# Tuning a minibinder against YhbY

The starting design was a 79-residue minibinder, modelled with three helices against the bacterial ribosome assembly RNA-binding protein YhbY.

Target sequence: MLSGKRRAELRSEAHHLSSSVHVGHSGLTSALIKSLDDSIRTHELVKVQLGKQMEMTARDAAAALAKATRSNVVQVIGKTVTLYRENPELKKKRERKATQD

Starting binder sequence: SEEEEERYRIAVKAQNQIIKMAEEKLEENAGEEEEPVLTFTLPKMGKTITLRGKTIDEFEDQINSIEFEDMLEIHSILN

Predicted structure:
């Protein structure tokens, strides 16, 4: 679970992101979930653009995507959903680099 | 487009302001039994939005459900 302070930091970082995953007319397919999970593993913070013709509300879609990828919902605005999942391997890499300096 | 990007940035600012207001309301009501409430009256959209909760997570769930155009009016009201 993310703290309120951490969520605020992530929202600030997400402001400058472009949408990297788009949900098409096929909706929340297994292929989409796998692609999203791969993107979150690589980038940790991912902005998802929902299609205009989805039957689900953005709130319901965000909850479903977060559950499927075991990530956290950081922000939902209009049809844009921001998800976050820390990658322990990337965290360790950042920490090793910080102590070497 | 640049216009769509600017409207999105405005909605983000509004959402962040509402979250901060909710955090402040929760601090003001700390230790009280009554559930804190935030209310926004939107005359242009013809509606009233009421947010309530005992935790920031409960407020954020509701804030994430606010419609895009409602966010834009809230920004105008707050700024």
């Amino acid at each position: 679970m993310l703290s309120g302070k951490r969520r605020a930091e992530l929202r600030s970082e997400a402001h400058h992101l472009s949408s990297s995953v788009h949900v098409g007319h096929s909706g929340l397919t297994s292929a989409l979930i796998k692609s999203l999970d791969d993107s979150i593993r690589t980038h940790e913070l991912v902005k998802v653009q929902l299609g205009k013709q989805m039957e689900m509300t953005a709130r319901d879609a965000a909850a479903a995507l977060a559950k499927a990828t075991r990530s956290n919902v950081v922000q939902v605005i209009g049809k844009t959903v921001t998800l976050y999942r820390e990658n322990p391997e990337l965290k360790k890499k950042r920490e090793r680099k910080a102590t070497q300096d | 487009s640049e216009e769509e990007e600017e409207r999105y940035r405005i909605a983000v600012k509004a959402q962040n302001q509402i979250i901060k207001m909710a955090e402040e309301k929760l601090e003001e009501n700390a230790g009280e039994e009554e559930e804190p409430v935030l209310t926004f009256t939107l005359p242009k959209m013809g509606k009233t939005i009421t947010l309530r909760g005992k935790t920031i997570d409960e407020f954020e769930d509701q804030i994430n459900s606010i419609e895009f155009e409602d966010m834009l009016e809230i920004h105008s009201i707050l700024n």

On the binder's first helix, Y8, V12 and Q15 gathered around I77 in a target strand, while R9, N16 and I19 faced a target helix bearing R11 and H15. On the second, E60 paired with target R7 and R11, and N64 and S65 hydrogen-bonded to the target's V76 backbone and R59, respectively. F68, on the third, rested against target I77 and G78.

Every structure and effect on binding described here was computed, not measured. Each candidate was built from and compared with the baseline, the best design up to that point.

## Q15R + D61E

The Q15R + D61E candidate scored below the baseline. Binder Q15 had hydrogen-bonded to target Q75 and the V76 backbone, while D61, on the second helix, only grazed target R59. The candidate could not be placed reliably, so its contacts were unknown. Arginine may fit poorly where glutamine met the strand, but either change could have been responsible.

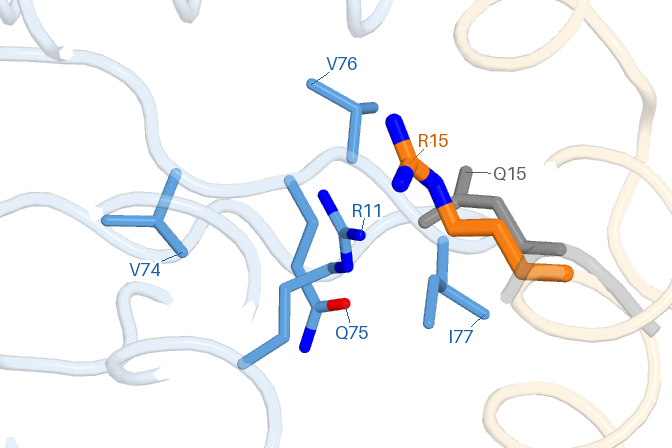
Q15R with target R11, Q75, V76 and I77, showing the old side chain in gray, the new one in orange and target residues in blue. Dashes in these pictures mark polar contacts in a single prediction; a bond that most other predictions lack is treated as absent in the text.

## Y8F + N16H

Y8F + N16H came out behind in the prediction. Binder Y8 had lain against target I77 and T80, and N16 had hydrogen-bonded to target R11. With a hydroxyl removed at one position and an amide exchanged for a ring at the other, no dependable binding arrangement emerged. The two effects could not be separated.

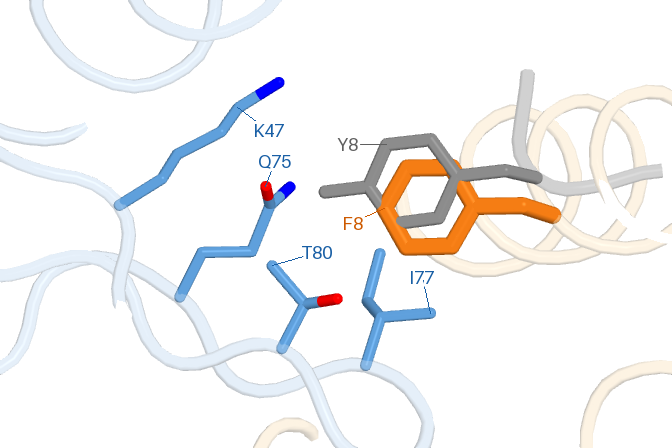
Y8F beside target K47, Q75, I77 and T80.

## E32K

E32K scored about level with the baseline and was not kept. Neither side chain at this binder loop position made lasting contact with the target, which probably explains why reversing the charge mattered so little.

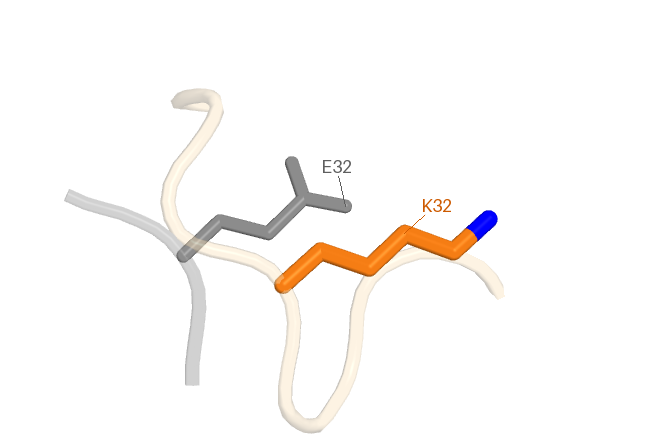
E32K, with no target residue near enough to draw.

## N64L

With N64L, the design scored below the baseline. The binder's asparagine had nestled against target V76 and hydrogen-bonded to its backbone. Leucine is similar in size, but its side chain cannot form that bond, a plausible reason why the candidate's placement became uncertain.

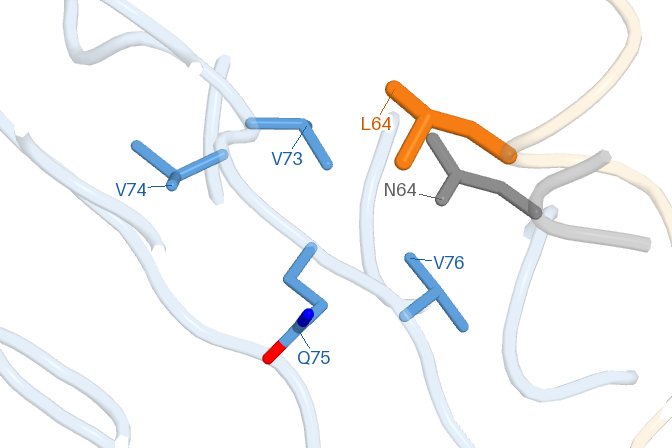
N64L alongside target V73, V74, Q75 and V76.

## N16D

N16D came out ahead in the prediction and became the baseline. The hydrogen bond to target R11 became a salt bridge, and binder V12 picked up a contact with target H15. Aspartate has nearly the shape of asparagine, so it likely added attraction to the positive arginine without disturbing the fit.

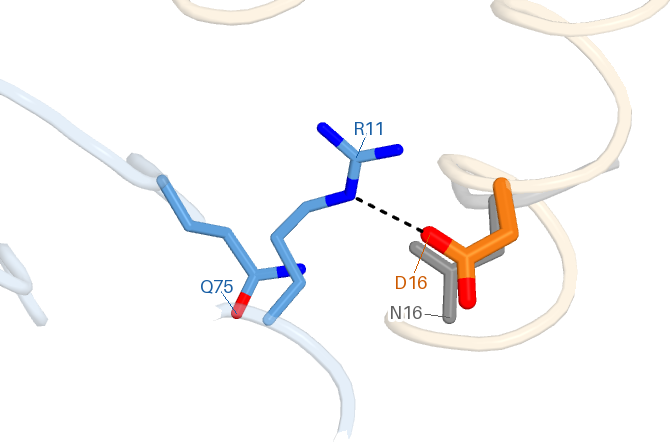
N16D with target R11 and Q75.

## V12A + E35P

Together, V12A + E35P scored far above the baseline, and both were carried forward. Binder V12 had touched target H15 and I77, whereas the smaller alanine touched only H15. Binder S65 also recovered its hydrogen bond to target R59. Position 35, in a binder loop, had no persistent target contact before or after.

Alanine might ease crowding or favor the helix, and proline might stiffen the loop. Neither was tried alone, and the contacts did not readily explain so large a gain.

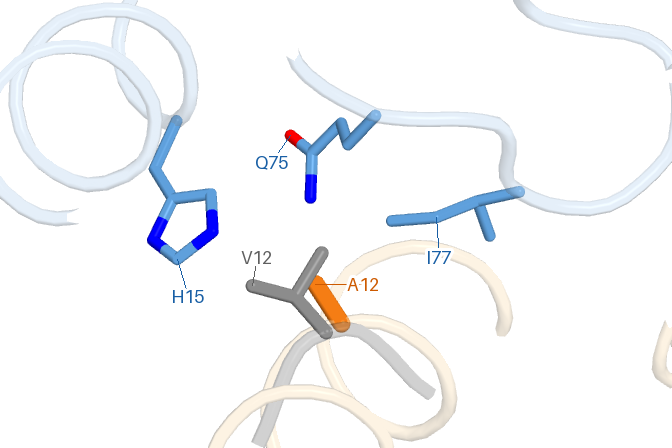
V12A near target H15, Q75 and I77.

## E60L

E60L fell far behind in the prediction. Binder E60 had formed salt bridges with both R7 and R11 of the target. Leucine merely leaned on R7, and the bond from binder S65 to target R59 disappeared too. Nonpolar contact was apparently a poor substitute for a negative charge serving two arginines.

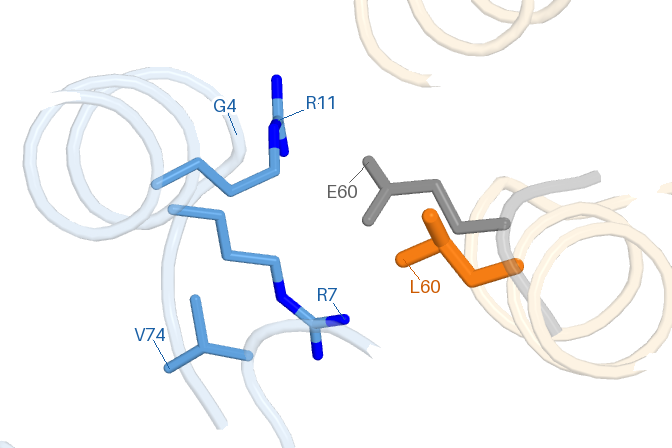
E60L with target G4, R7, R11 and V74.

## D16S

The D16S candidate scored below the baseline. Short, neutral serine hardly reached target R11, where aspartate had made a salt bridge. Binder R9 gained a contact with target H15, but that seemingly did not repay the lost charge pairing.

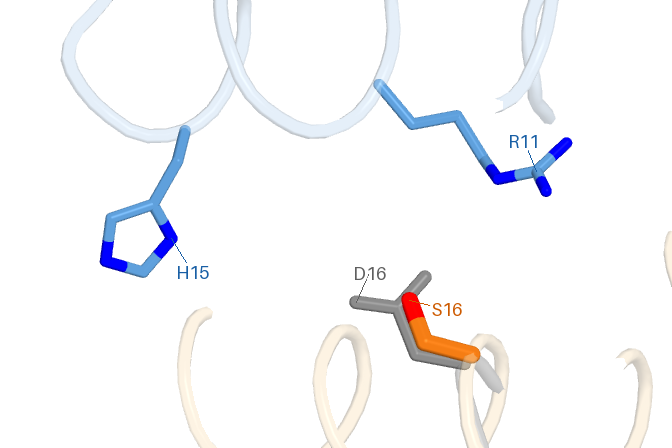
D16S beside target R11 and H15.

## D16E

D16E came out far behind in the prediction. Glutamate formed a salt bridge with target R11, as aspartate had, so the contacts did not explain the drop. Its extra methylene group may have forced a less comfortable geometry, which would mean that length mattered here as well as charge.

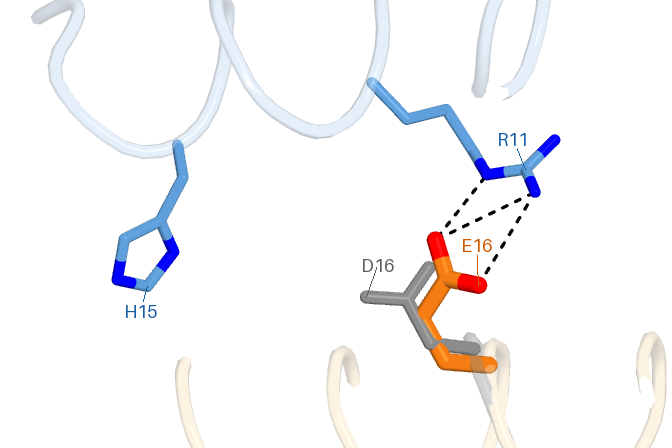
D16E beside target R11 and H15.

## E60Y

E60Y scored far below the baseline. Tyrosine lay against target R7, replacing glutamate's salt bridges to R7 and R11. Aromatic rings can interact well with arginine, but as with leucine, the missing charge appeared to outweigh any packing.

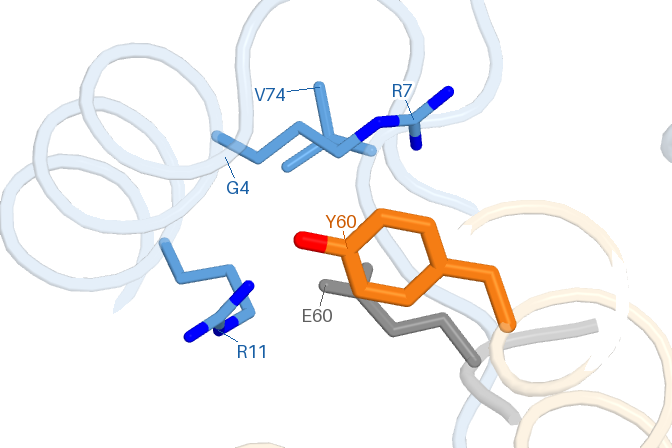
E60Y with target G4, R7, R11 and V74.

## Y8T + D61N

Y8T + D61N left the design far behind in the prediction. In the baseline, binder Y8 touched target K47, I77 and T80, and D61 by now formed a salt bridge with target R59. The candidate gave up both a broad ring and a negative charge, and had no trustworthy placement. How the cost divided between them was unclear.

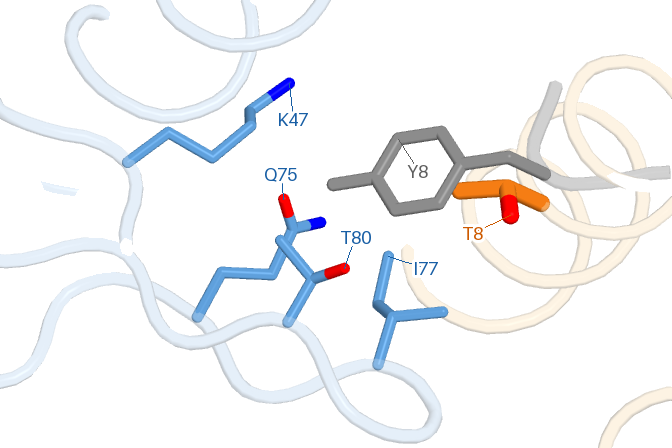
Y8T near target K47, Q75, I77 and T80.

## E60G

With E60G, the candidate scored far below the baseline. Glycine removed the side chain that had bridged target R7 and R11, and no reliable complex emerged. It may also have loosened the binder's second helix, though loss of charge was the feature shared by all three replacements here.

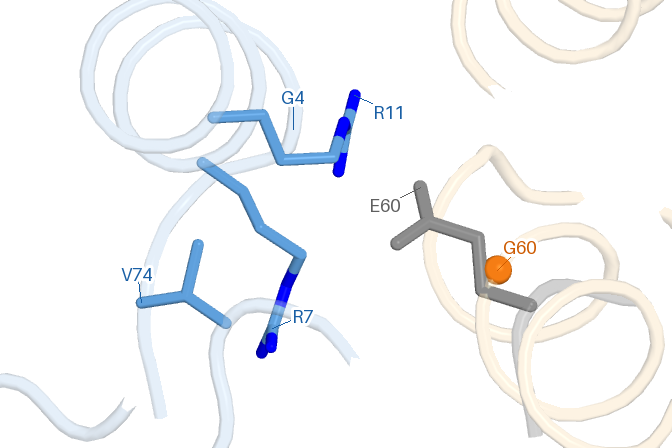
E60G with target G4, R7, R11 and V74.

## A12H + F68V

A12H + F68V came out far behind in the prediction. Binder A12 had sat against target H15, and F68 had covered target I77 and G78. The new contacts could not be established. Histidine could have crowded the first site, or valine could have left the second underfilled, but the pair did not distinguish these possibilities.

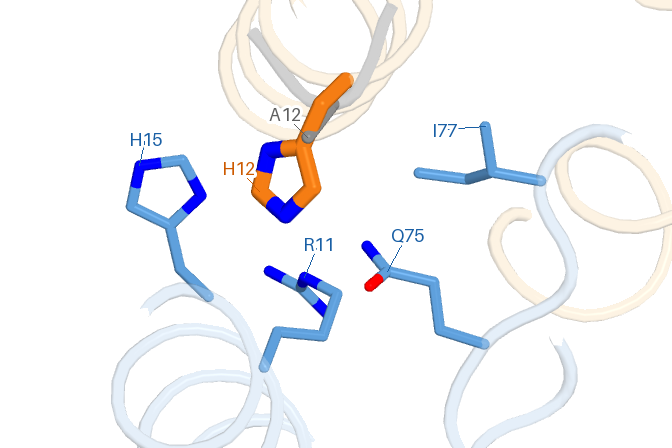
A12H near target R11, H15, Q75 and I77.

## Q15S

Q15S finished roughly even with the baseline and was not adopted. Serine kept the hydrogen bond to target Q75 but lost glutamine's bond to the V76 backbone and its contact with I77. Meanwhile, binder D16 gained a hydrogen bond to target Q75, which may have offset those losses.

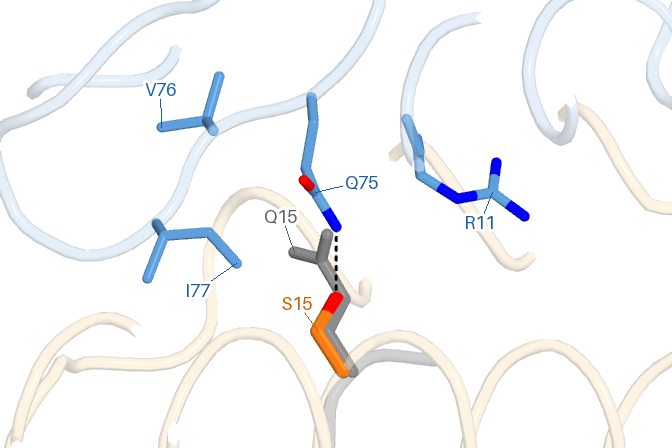
Q15S with target R11, Q75, V76 and I77.

## S65G

S65G scored above the baseline and was kept. Serine's hydrogen bond to target R59 gave way to a glancing contact, while the backbone of binder D61 gained a hydrogen bond to that arginine. Glycine usually costs a helix some stability, but here removing the side chain may have let R59 settle against the neighboring turn.

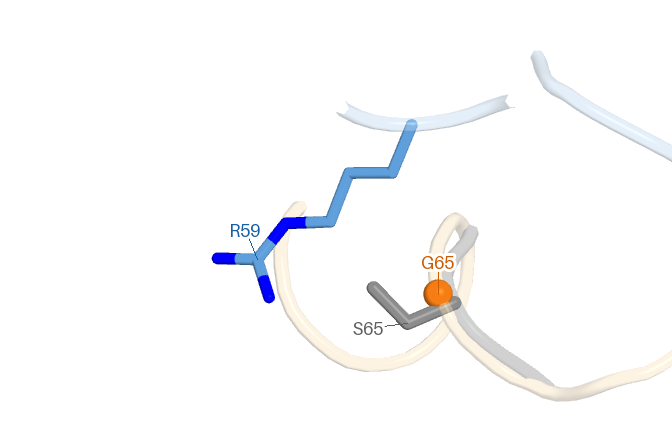
S65G beside target R59.

## Y8T

On its own, Y8T came out behind in the prediction. Tyrosine had spanned target I77 and T80, whereas threonine only brushed I77. Binder Q15 shifted its packing from target I77 to Q75, and binder N64 lost contact with Q75. The ring therefore seemed both to cover the target surface and to help position other interface residues.

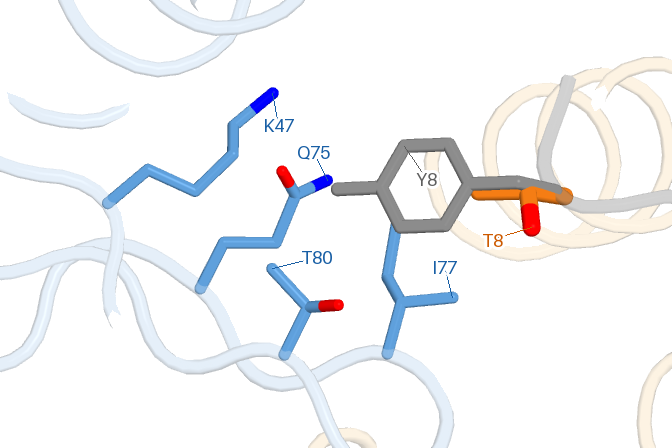
Y8T with target K47, Q75, I77 and T80.

## V12A + N16D + E35P + S65G

The best design carried V12A + N16D + E35P + S65G. It scored far above the starting design, and its interface was predicted with confidence.

Final binder sequence: SEEEEERYRIAAKAQDQIIKMAEEKLEENAGEEEPPVLTFTLPKMGKTITLRGKTIDEFEDQINGIEFEDMLEIHSILN

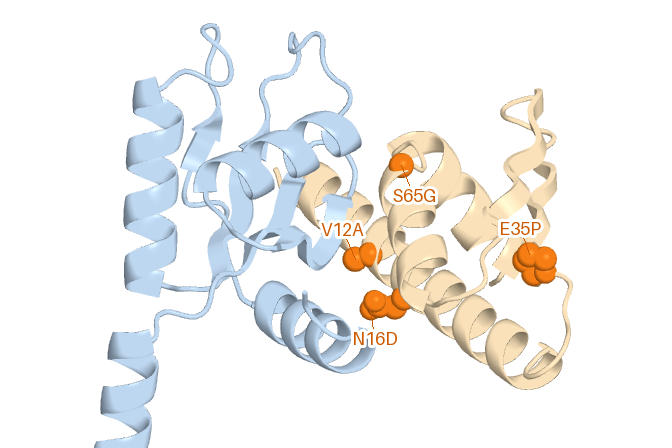
The final complex, with the target in pale blue, the binder in pale orange and side chains that differ from the start as orange spheres.

## What YhbY wants from a binder

The predictions favored acidic side chains facing the target's arginines. Binder E60 paired with R7 and R11, D16 with R11, D57 with R7, and D61 with R59. At position 16, aspartate did better than asparagine, serine or the longer glutamate.

Around the target's strands, the favored design combined aromatic cover with hydrogen bonds. Binder Y8 and F68 both met target I77, although F68 was never changed alone. The amides of binder N64 and Q15 bonded to the target's V76 backbone, with serine tolerated at 15. Glycine was preferred to serine at binder position 65, while alanine at 12 was supported only together with proline at 35.

The predictions argued against removing the binder's charge at 60 or 16, lengthening D16, shrinking Y8 to threonine, or putting leucine where N64 met the target's backbone.